Q: What is the target, and how does the starting design sit on it?

A: The target is archaeal prefoldin subunit beta, and the binder is a 77-residue minibinder. Structures and effects on binding are all computed, with each outcome reflecting how a prediction rates the interface rather than any measurement.

Q: The target sequence is: MKMPDQNKLQEMQILEQNLQNILMQKQTFQIELKETQSALDEIEKSGDEVFKIVGQLMVKSDKESVDKELKKKKELLELRMKTLDKQEKSLSEKLESIREEIMGSADSSRASKQSKSSTQSKNKDKNKEKK

The starting binder is: SDIEIIRVLLRIVIIIARREAEERGDRDAEARLAELRGRIDDIRNDGELRDFMRELLEVLPPNSSNYRLVRRILDAV

Structure prediction before any mutation:
Amino acid sequence: MKMPDQNKLQEMQILEQNLQNILMQKQTFQIELKETQSALDEIEKSGDEVFKIVGQLMVKSDKESVDKELKKKKELLELRMKTLDKQEKSLSEKLESIREEIMGSADSSRASKQSKSSTQSKNKDKNKEKK
Amino acid sequence: SDIEIIRVLLRIVIIIARREAEERGDRDAEARLAELRGRIDDIRNDGELRDFMRELLEVLPPNSSNYRLVRRILDAV
Repeated sequence: MKMPDQNKLQEMQILEQNLQNILMQKQTFQIELKETQSALDEIEKSGDEVFKIVGQLMVKSDKESVDKELKKKKELLELRMKTLDKQEKSLSEKLESIREEIMGSADSSRASKQSKSSTQSKNKDKNKEKK
Repeated sequence: SDIEIIRVLLRIVIIIARREAEERGDRDAEARLAELRGRIDDIRNDGELRDFMRELLEVLPPNSSNYRLVRRILDAV
């Protein structure tokens, strides 16, 4: 089994930190997205007027205006989640590469020759049947 | 040195395993992995490292890539 060297250790530490940060951010945005969707669902049940919190004040607001604001917030959150998904996928690919280095060195398989000559020779050989 | 490298590897395994346990709804695995995460920085020697990895293997799905990695490291330590 081959253990990573010092340069690989630093790469792994950065990977660990980045992955944890991305997962924490995704959790935060998932909570905000759930709250935003819940608010949209409640507005659909309410009358024409709603209340929204501005600082420490509860302000009477127009239902259609708040609905539009929440839909824009939902779209922004979805876009941020999509960006985090891409970053997580990139980090997962790096982790897979590190795992393959560790598991591959323990495979006991020697450097196998990767020379694959794919010569297609077409032989028009007529196999005759004999009676 | 080798303990530091293995500690980082195990932290990454735990981060991924916690997400996988959360996705499948396995609350017991989440709790055990969180407890293991809290202890990993206290490991000081090879004996404690082996004990830690044995505990981790009890939580990881036996057919997972993470299980095979931790098993391989344990066998080498």

Which residues meet?

A: Binder helix 1 lies along a mostly helical site. Its Ile5, Val8, Leu9, Ile12, Ile15 and Ile16 cover a largely nonpolar strip that includes target Leu9, Met12, Leu19, Leu95 and Ile102. Binder Arg11 and Arg19 form salt bridges with target Glu16 and Glu88, respectively. From helix 4, Leu69 and Arg72 reach the target around Arg99 and Met103.

Q: The first step makes two changes, E22V and R37I. Binder Glu22, in helix 1, grazes target Gln27, and Arg37, in helix 2, grazes target Glu16. What happens?

A: The pair ranks lower, with no reliable pose. Neither change can be blamed individually, and the starting design remains the incumbent, the best so far.

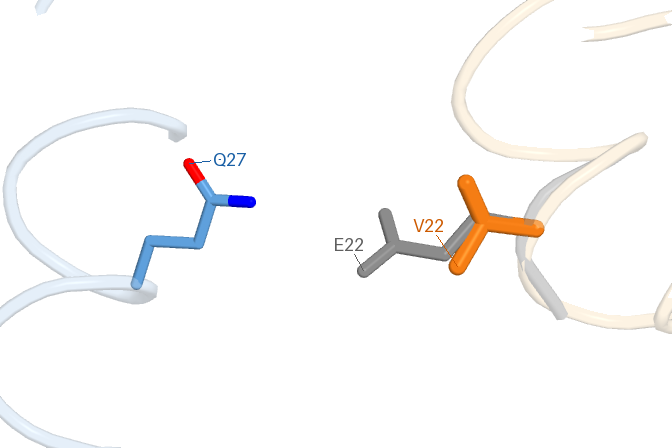
E22V near target Gln27, overlaid on the earlier pose, with the old side chain gray, the new one orange and target residues blue. Each close-up shows one of several predicted models, with close polar atoms joined by dashes; some don't hold up in repeat predictions, and the text doesn't count them.

Q: What about E22W alone, replacing that same faint contact with target Gln27?

A: The modelled interaction gets much stronger, and this becomes the incumbent. Trp22 packs against target Gln27 and Gln30. Its broad ring probably covers surface that glutamate hardly uses, since even polar side chains have carbon stems to rest on.

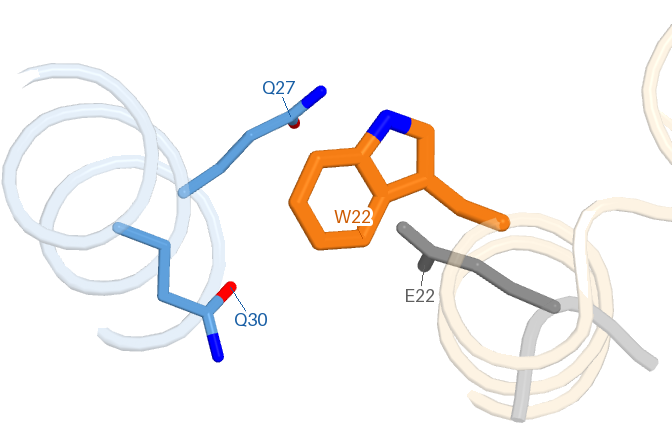
E22W with target Gln27 and Gln30.

Q: Next come I12V and I15M in helix 1. Ile12 rests on target Glu16 and Leu95, and Ile15 on target Leu19 and Gln20.

A: The calculation strongly disfavors them and finds no dependable pose. Reshaping two neighboring interface side chains at once may disturb the fit, but this says little about either alone.

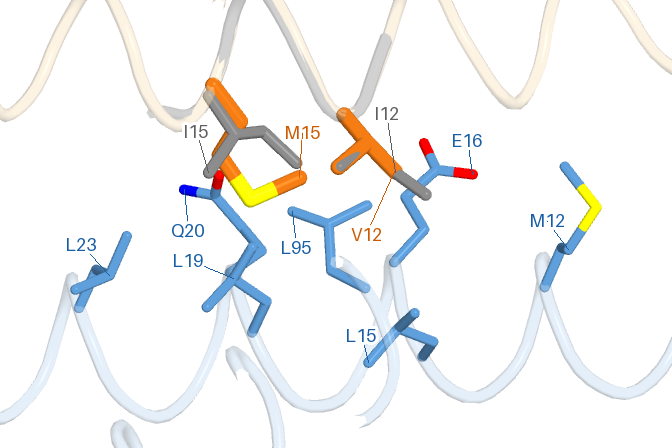
I12V and I15M on the earlier pose, near target Glu16, Leu19, Gln20 and Leu95.

Q: Binder Arg11 packs against target Glu16 and forms a salt bridge with it. What does R11V do?

A: It is predicted to destabilize the complex. Valine hardly reaches Glu16, and the pose shifts, bringing binder Ile5 and Val8 against the target's first residues. The lost charge pair is the likely cost.

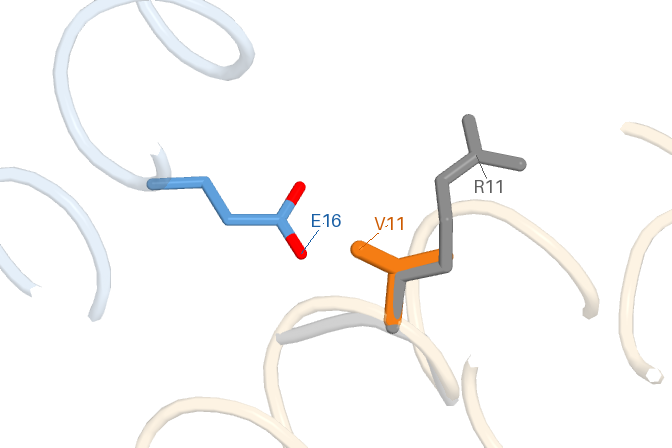
R11V beside target Glu16, with the old binder overlaid on the new pose.

Q: And L9A with I12T? Binder Leu9 sits on target Met12 and Ile102, and Ile12 on target Glu16 and Leu95.

A: This ranks far lower, and no convincing pose emerges. Alanine removes bulk and threonine adds a hydroxyl, so together they probably leave the nonpolar strip poorly covered.

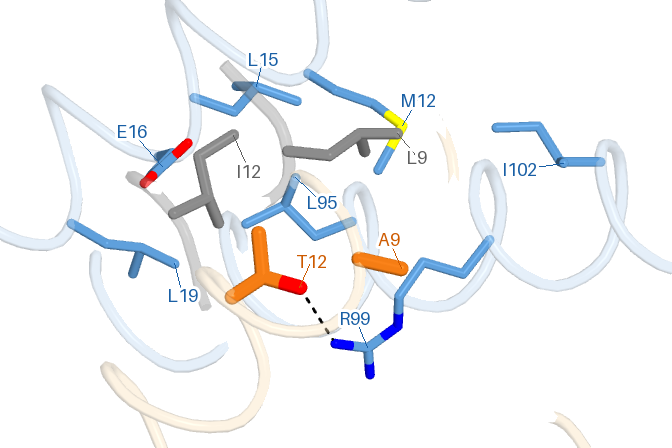
L9A and I12T near target Met12, Glu16, Leu95 and Ile102.

Q: How does R37E fare, given that binder Arg37 only brushes target Glu16?

A: The modelled interaction gets much weaker. Glu37 just grazes target Gln20, and binder Ile5 loses target Met12. Trading a positive charge for a negative one near the acidic Glu16 may matter more than the sparse contacts suggest.

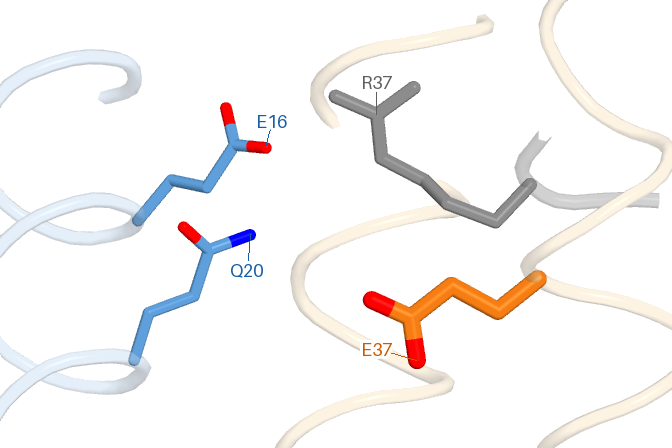
R37E with target Glu16 and Gln20.

Q: In binder helix 4, Ile73 has only a glancing contact with target Met1. What comes of I73F?

A: It is disfavored by the calculation. Phe73 packs on target Met103, but the pose shifts, separating binder Val8 from target Leu9 and breaking binder Asn66's hydrogen bond to target Arg99. The rigid ring may fit only by displacing the binder.

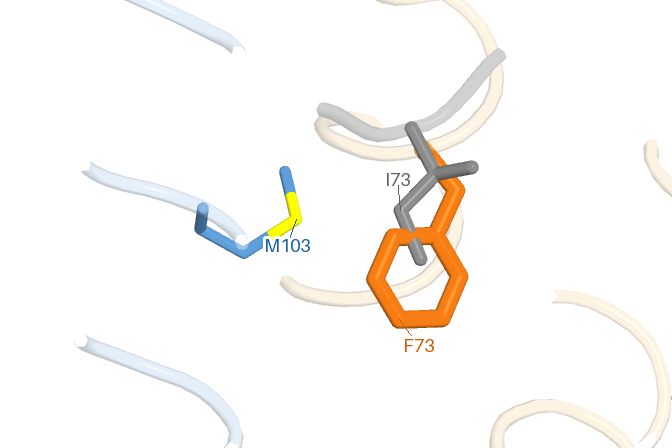
I73F beside target Met103, with the old binder overlaid on the new pose.

Q: In the incumbent, Asn66 of helix 4 hydrogen-bonds to target Arg99. What about N66L?

A: It is predicted to destabilize the complex substantially. Leu66 keeps no steady target contact. Leucine cannot make that hydrogen bond, which may contribute, though a polar residue here could also support the binder's own shape.

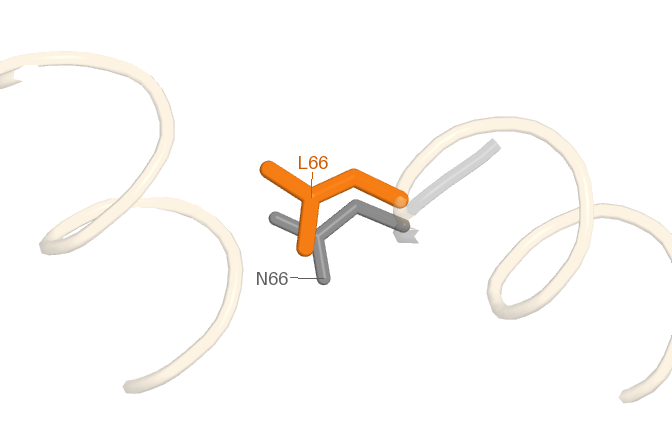
N66L, with the old binder overlaid on the new pose and no target residue close enough to draw.

Q: Suppose N66L comes with I73L, altering both the bond to target Arg99 and the light touch on target Met1?

A: That design ranks far below the incumbent. Neither leucine holds a steady contact, and binder Val8 loses target Leu9. N66L fares similarly alone, so it could account for the drop.

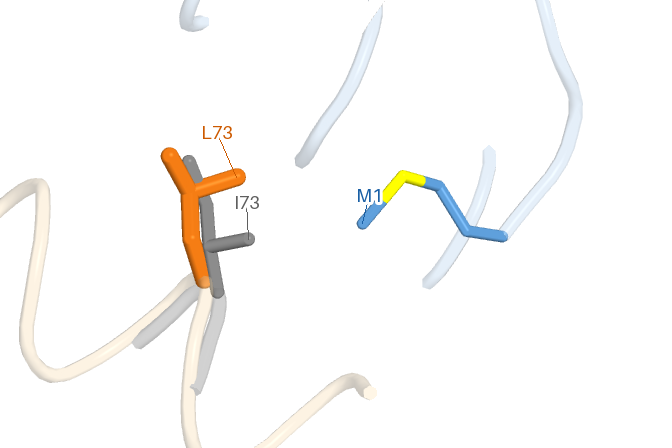
I73L near target Met1, with the old binder overlaid on the new pose.

Q: The next step pairs I12K with R72Y. Binder Ile12 touches target Glu16 and Leu95, while Arg72 packs on target Met1 and Met103 and hydrogen-bonds to the latter's backbone.

A: The calculation strongly disfavors this, leaving the pose uncertain. Lysine brings a charge to the nonpolar strip, and tyrosine may not reproduce arginine's hydrogen bond. Either could be responsible.

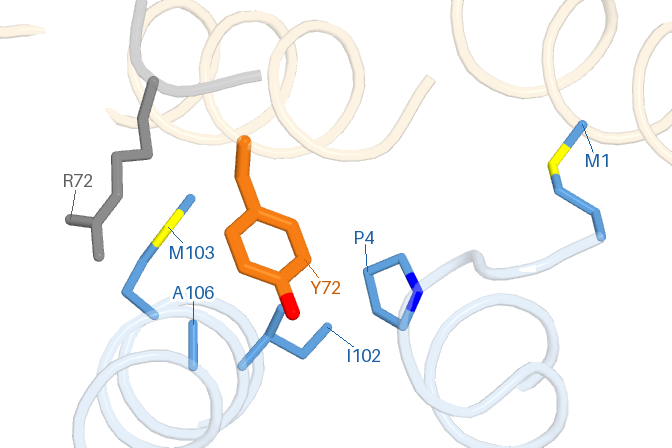
R72Y near target Met1, Ile102 and Met103.

Q: Binder Ile5, early in helix 1, contacts target Pro4, Asp5 and Met12. How does I5L compare?

A: The modelled interaction gets weaker. Leu5 keeps target Met12 but exchanges Pro4 and Asp5 for Leu9. The two side chains are the same size, so the position of the branch probably matters.

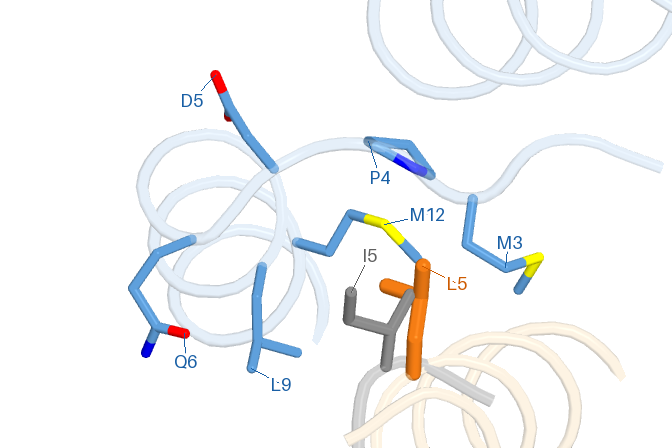
I5L among target Pro4, Asp5, Leu9 and Met12.

Q: What about I16G with W22Q? Binder Ile16 lies on target Leu19, and Trp22 on target Gln27 and Gln30.

A: They rank much lower, without a trustworthy pose. Glycine removes a side chain and tends to loosen helices, while glutamine gives up the ring. Their shares cannot be separated.

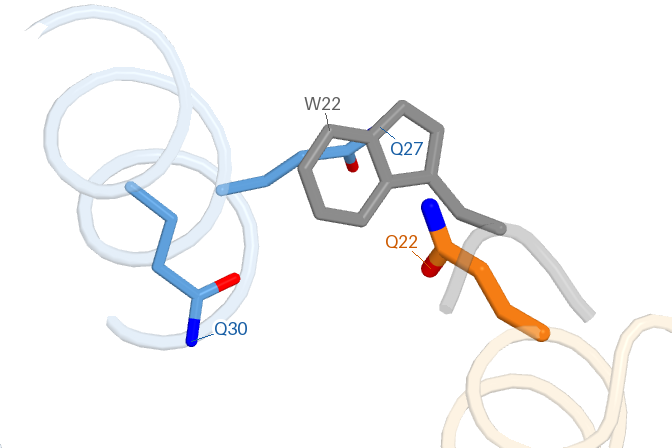
W22Q with target Gln27 and Gln30.

Q: D2Y and R68M alter binder residues that barely reach the target, Asp2 at Met3 and Arg68 at Met103. What results?

A: The ranking is about level, so the incumbent stays. Tyr2 packs on target Met3, and Met68 makes no lasting contact. Binder Ile5, Val8 and Leu9 each lose a contact, perhaps offsetting any gain.

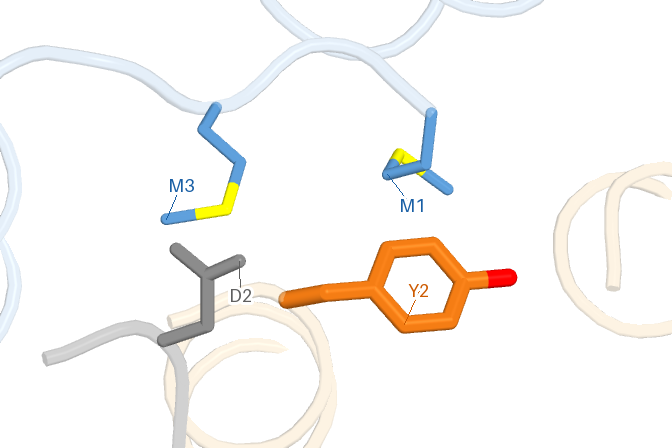
D2Y with target Met1 and Met3.

Q: Now R19F and I73M. Binder Arg19 packs on target Leu23, close to the likewise positive Lys26, and Ile73 grazes target Met1.

A: The pair is predicted to stabilize the complex and becomes the incumbent. Phe19 packs on target Leu23, Lys26 and Gln27, and Met73 on target Met103. Binder Glu23 gains a hydrogen bond to target Gln30, and Arg72 a salt bridge to target Glu100. Relieved repulsion and flexible methionine packing are plausible reasons, though neither change is isolated. Binder Asn66 loses its bond to target Arg99, so that bond seems dispensable here.

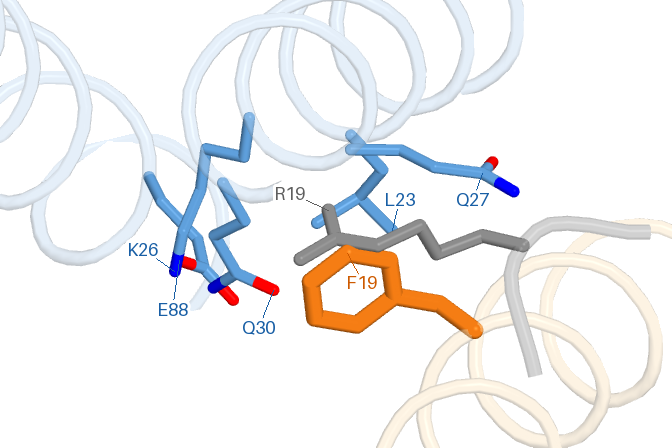
R19F with target Leu23, Lys26 and Gln27.

Q: From there, what do D2M and I16Q do? Binder Asp2 now brushes target Lys2, and Ile16 rests on target Leu19.

A: The modelled interaction is essentially unchanged, and neither is kept. Met2 reaches target Met1 and Met3. Gln16 still packs on target Leu19, suggesting that its carbon stem can stand in for isoleucine.

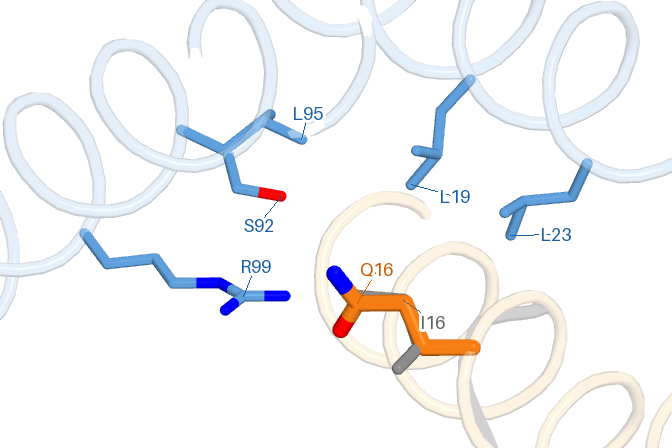
I16Q near target Leu19, Leu23 and Leu95.

Q: Leu69 in binder helix 4 packs against target Arg99. And L69M?

A: The calculation has no clear preference, so Leu69 stays. Met69 touches target Arg99 and Met103, and binder Asn66 regains its hydrogen bond. The added contacts bring no evident predicted benefit.

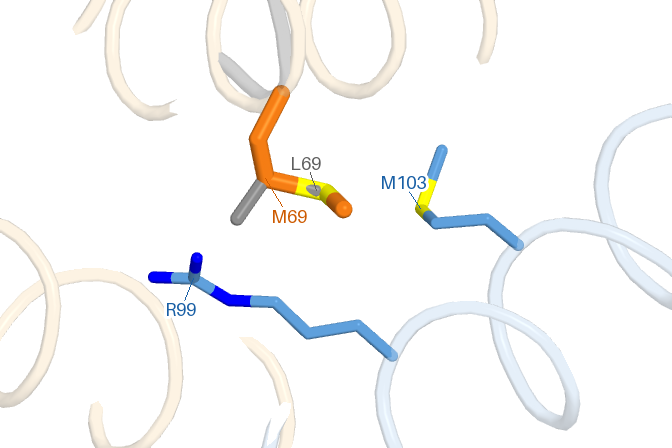
L69M with target Arg99 and Met103.

Q: How about D2M with I12V, where binder Asp2 grazes target Lys2 and Ile12 meets target Glu16 and Leu95?

A: It ranks about the same and is not kept. Met2 touches target Met1, and Val12 retains only target Leu95. The pose shifts, and binder Arg72 loses target Glu100 and Met103. A smaller nonpolar residue at 12 appears tolerable in this setting.

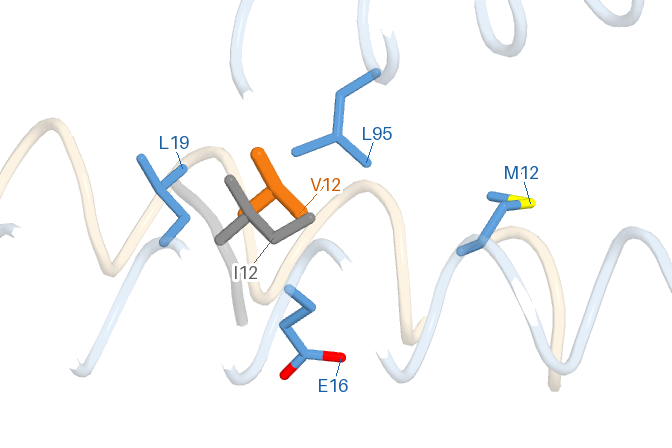
I12V among target Met12, Glu16, Leu19 and Leu95.

Q: And I15M alone, with binder Ile15 lying on target Glu16, Leu19 and Gln20?

A: Predicted stability hardly moves, and the incumbent stands. Met15 keeps those contacts and adds target Leu23. The earlier drop with I12V and I15M may therefore reflect their combination, or the different binder they were made in.

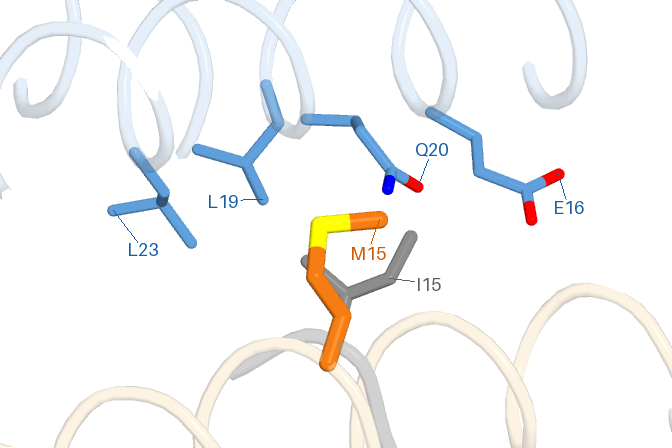
I15M with target Glu16, Leu19, Gln20 and Leu23.

Q: Which design ranks highest overall?

A: The one carrying R19F, E22W and I73M, which ranks far above the start and has a confidently predicted interface: SDIEIIRVLLRIVIIIARFEAWERGDRDAEARLAELRGRIDDIRNDGELRDFMRELLEVLPPNSSNYRLVRRMLDAV

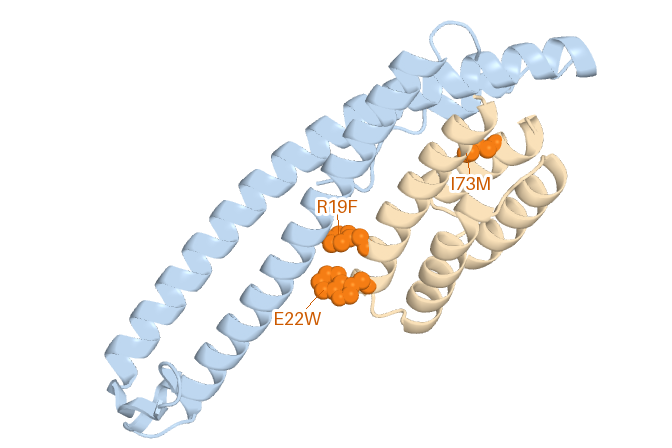
The final complex, with the target pale blue, the binder pale orange and the side chains that differ from the start as orange spheres.

Q: What does this target want from a binder?

A: The predictions favor a nonpolar face on binder helix 1, at positions 5, 8, 9, 12, 15 and 16, over target Leu9, Met12, Leu19 and Leu95. Isoleucine is preferred to leucine at 5, while Val12, Met15 and Gln16 are each tolerated in some setting. Binder Arg11 supplies a positive partner for target Glu16.

Farther along, they favor aromatic rings over the stretch from target Leu23 to Ile31. Binder Trp22 gives the clearest predicted gain, and Phe19 is favored together with Met73, which lies on target Met103. In helix 4, leucine or methionine at 69 covers target Arg99, and Arg72 pairs with target Glu100 and Asp107.

The calculation disfavors valine at binder position 11, glutamate at 37, leucine at 66 and phenylalanine at 73. It also disfavors the combinations that put alanine, glycine, threonine or lysine into the helix 1 face. Extra contacts alone, as at binder positions 15 and 69, do not ensure stronger predicted binding.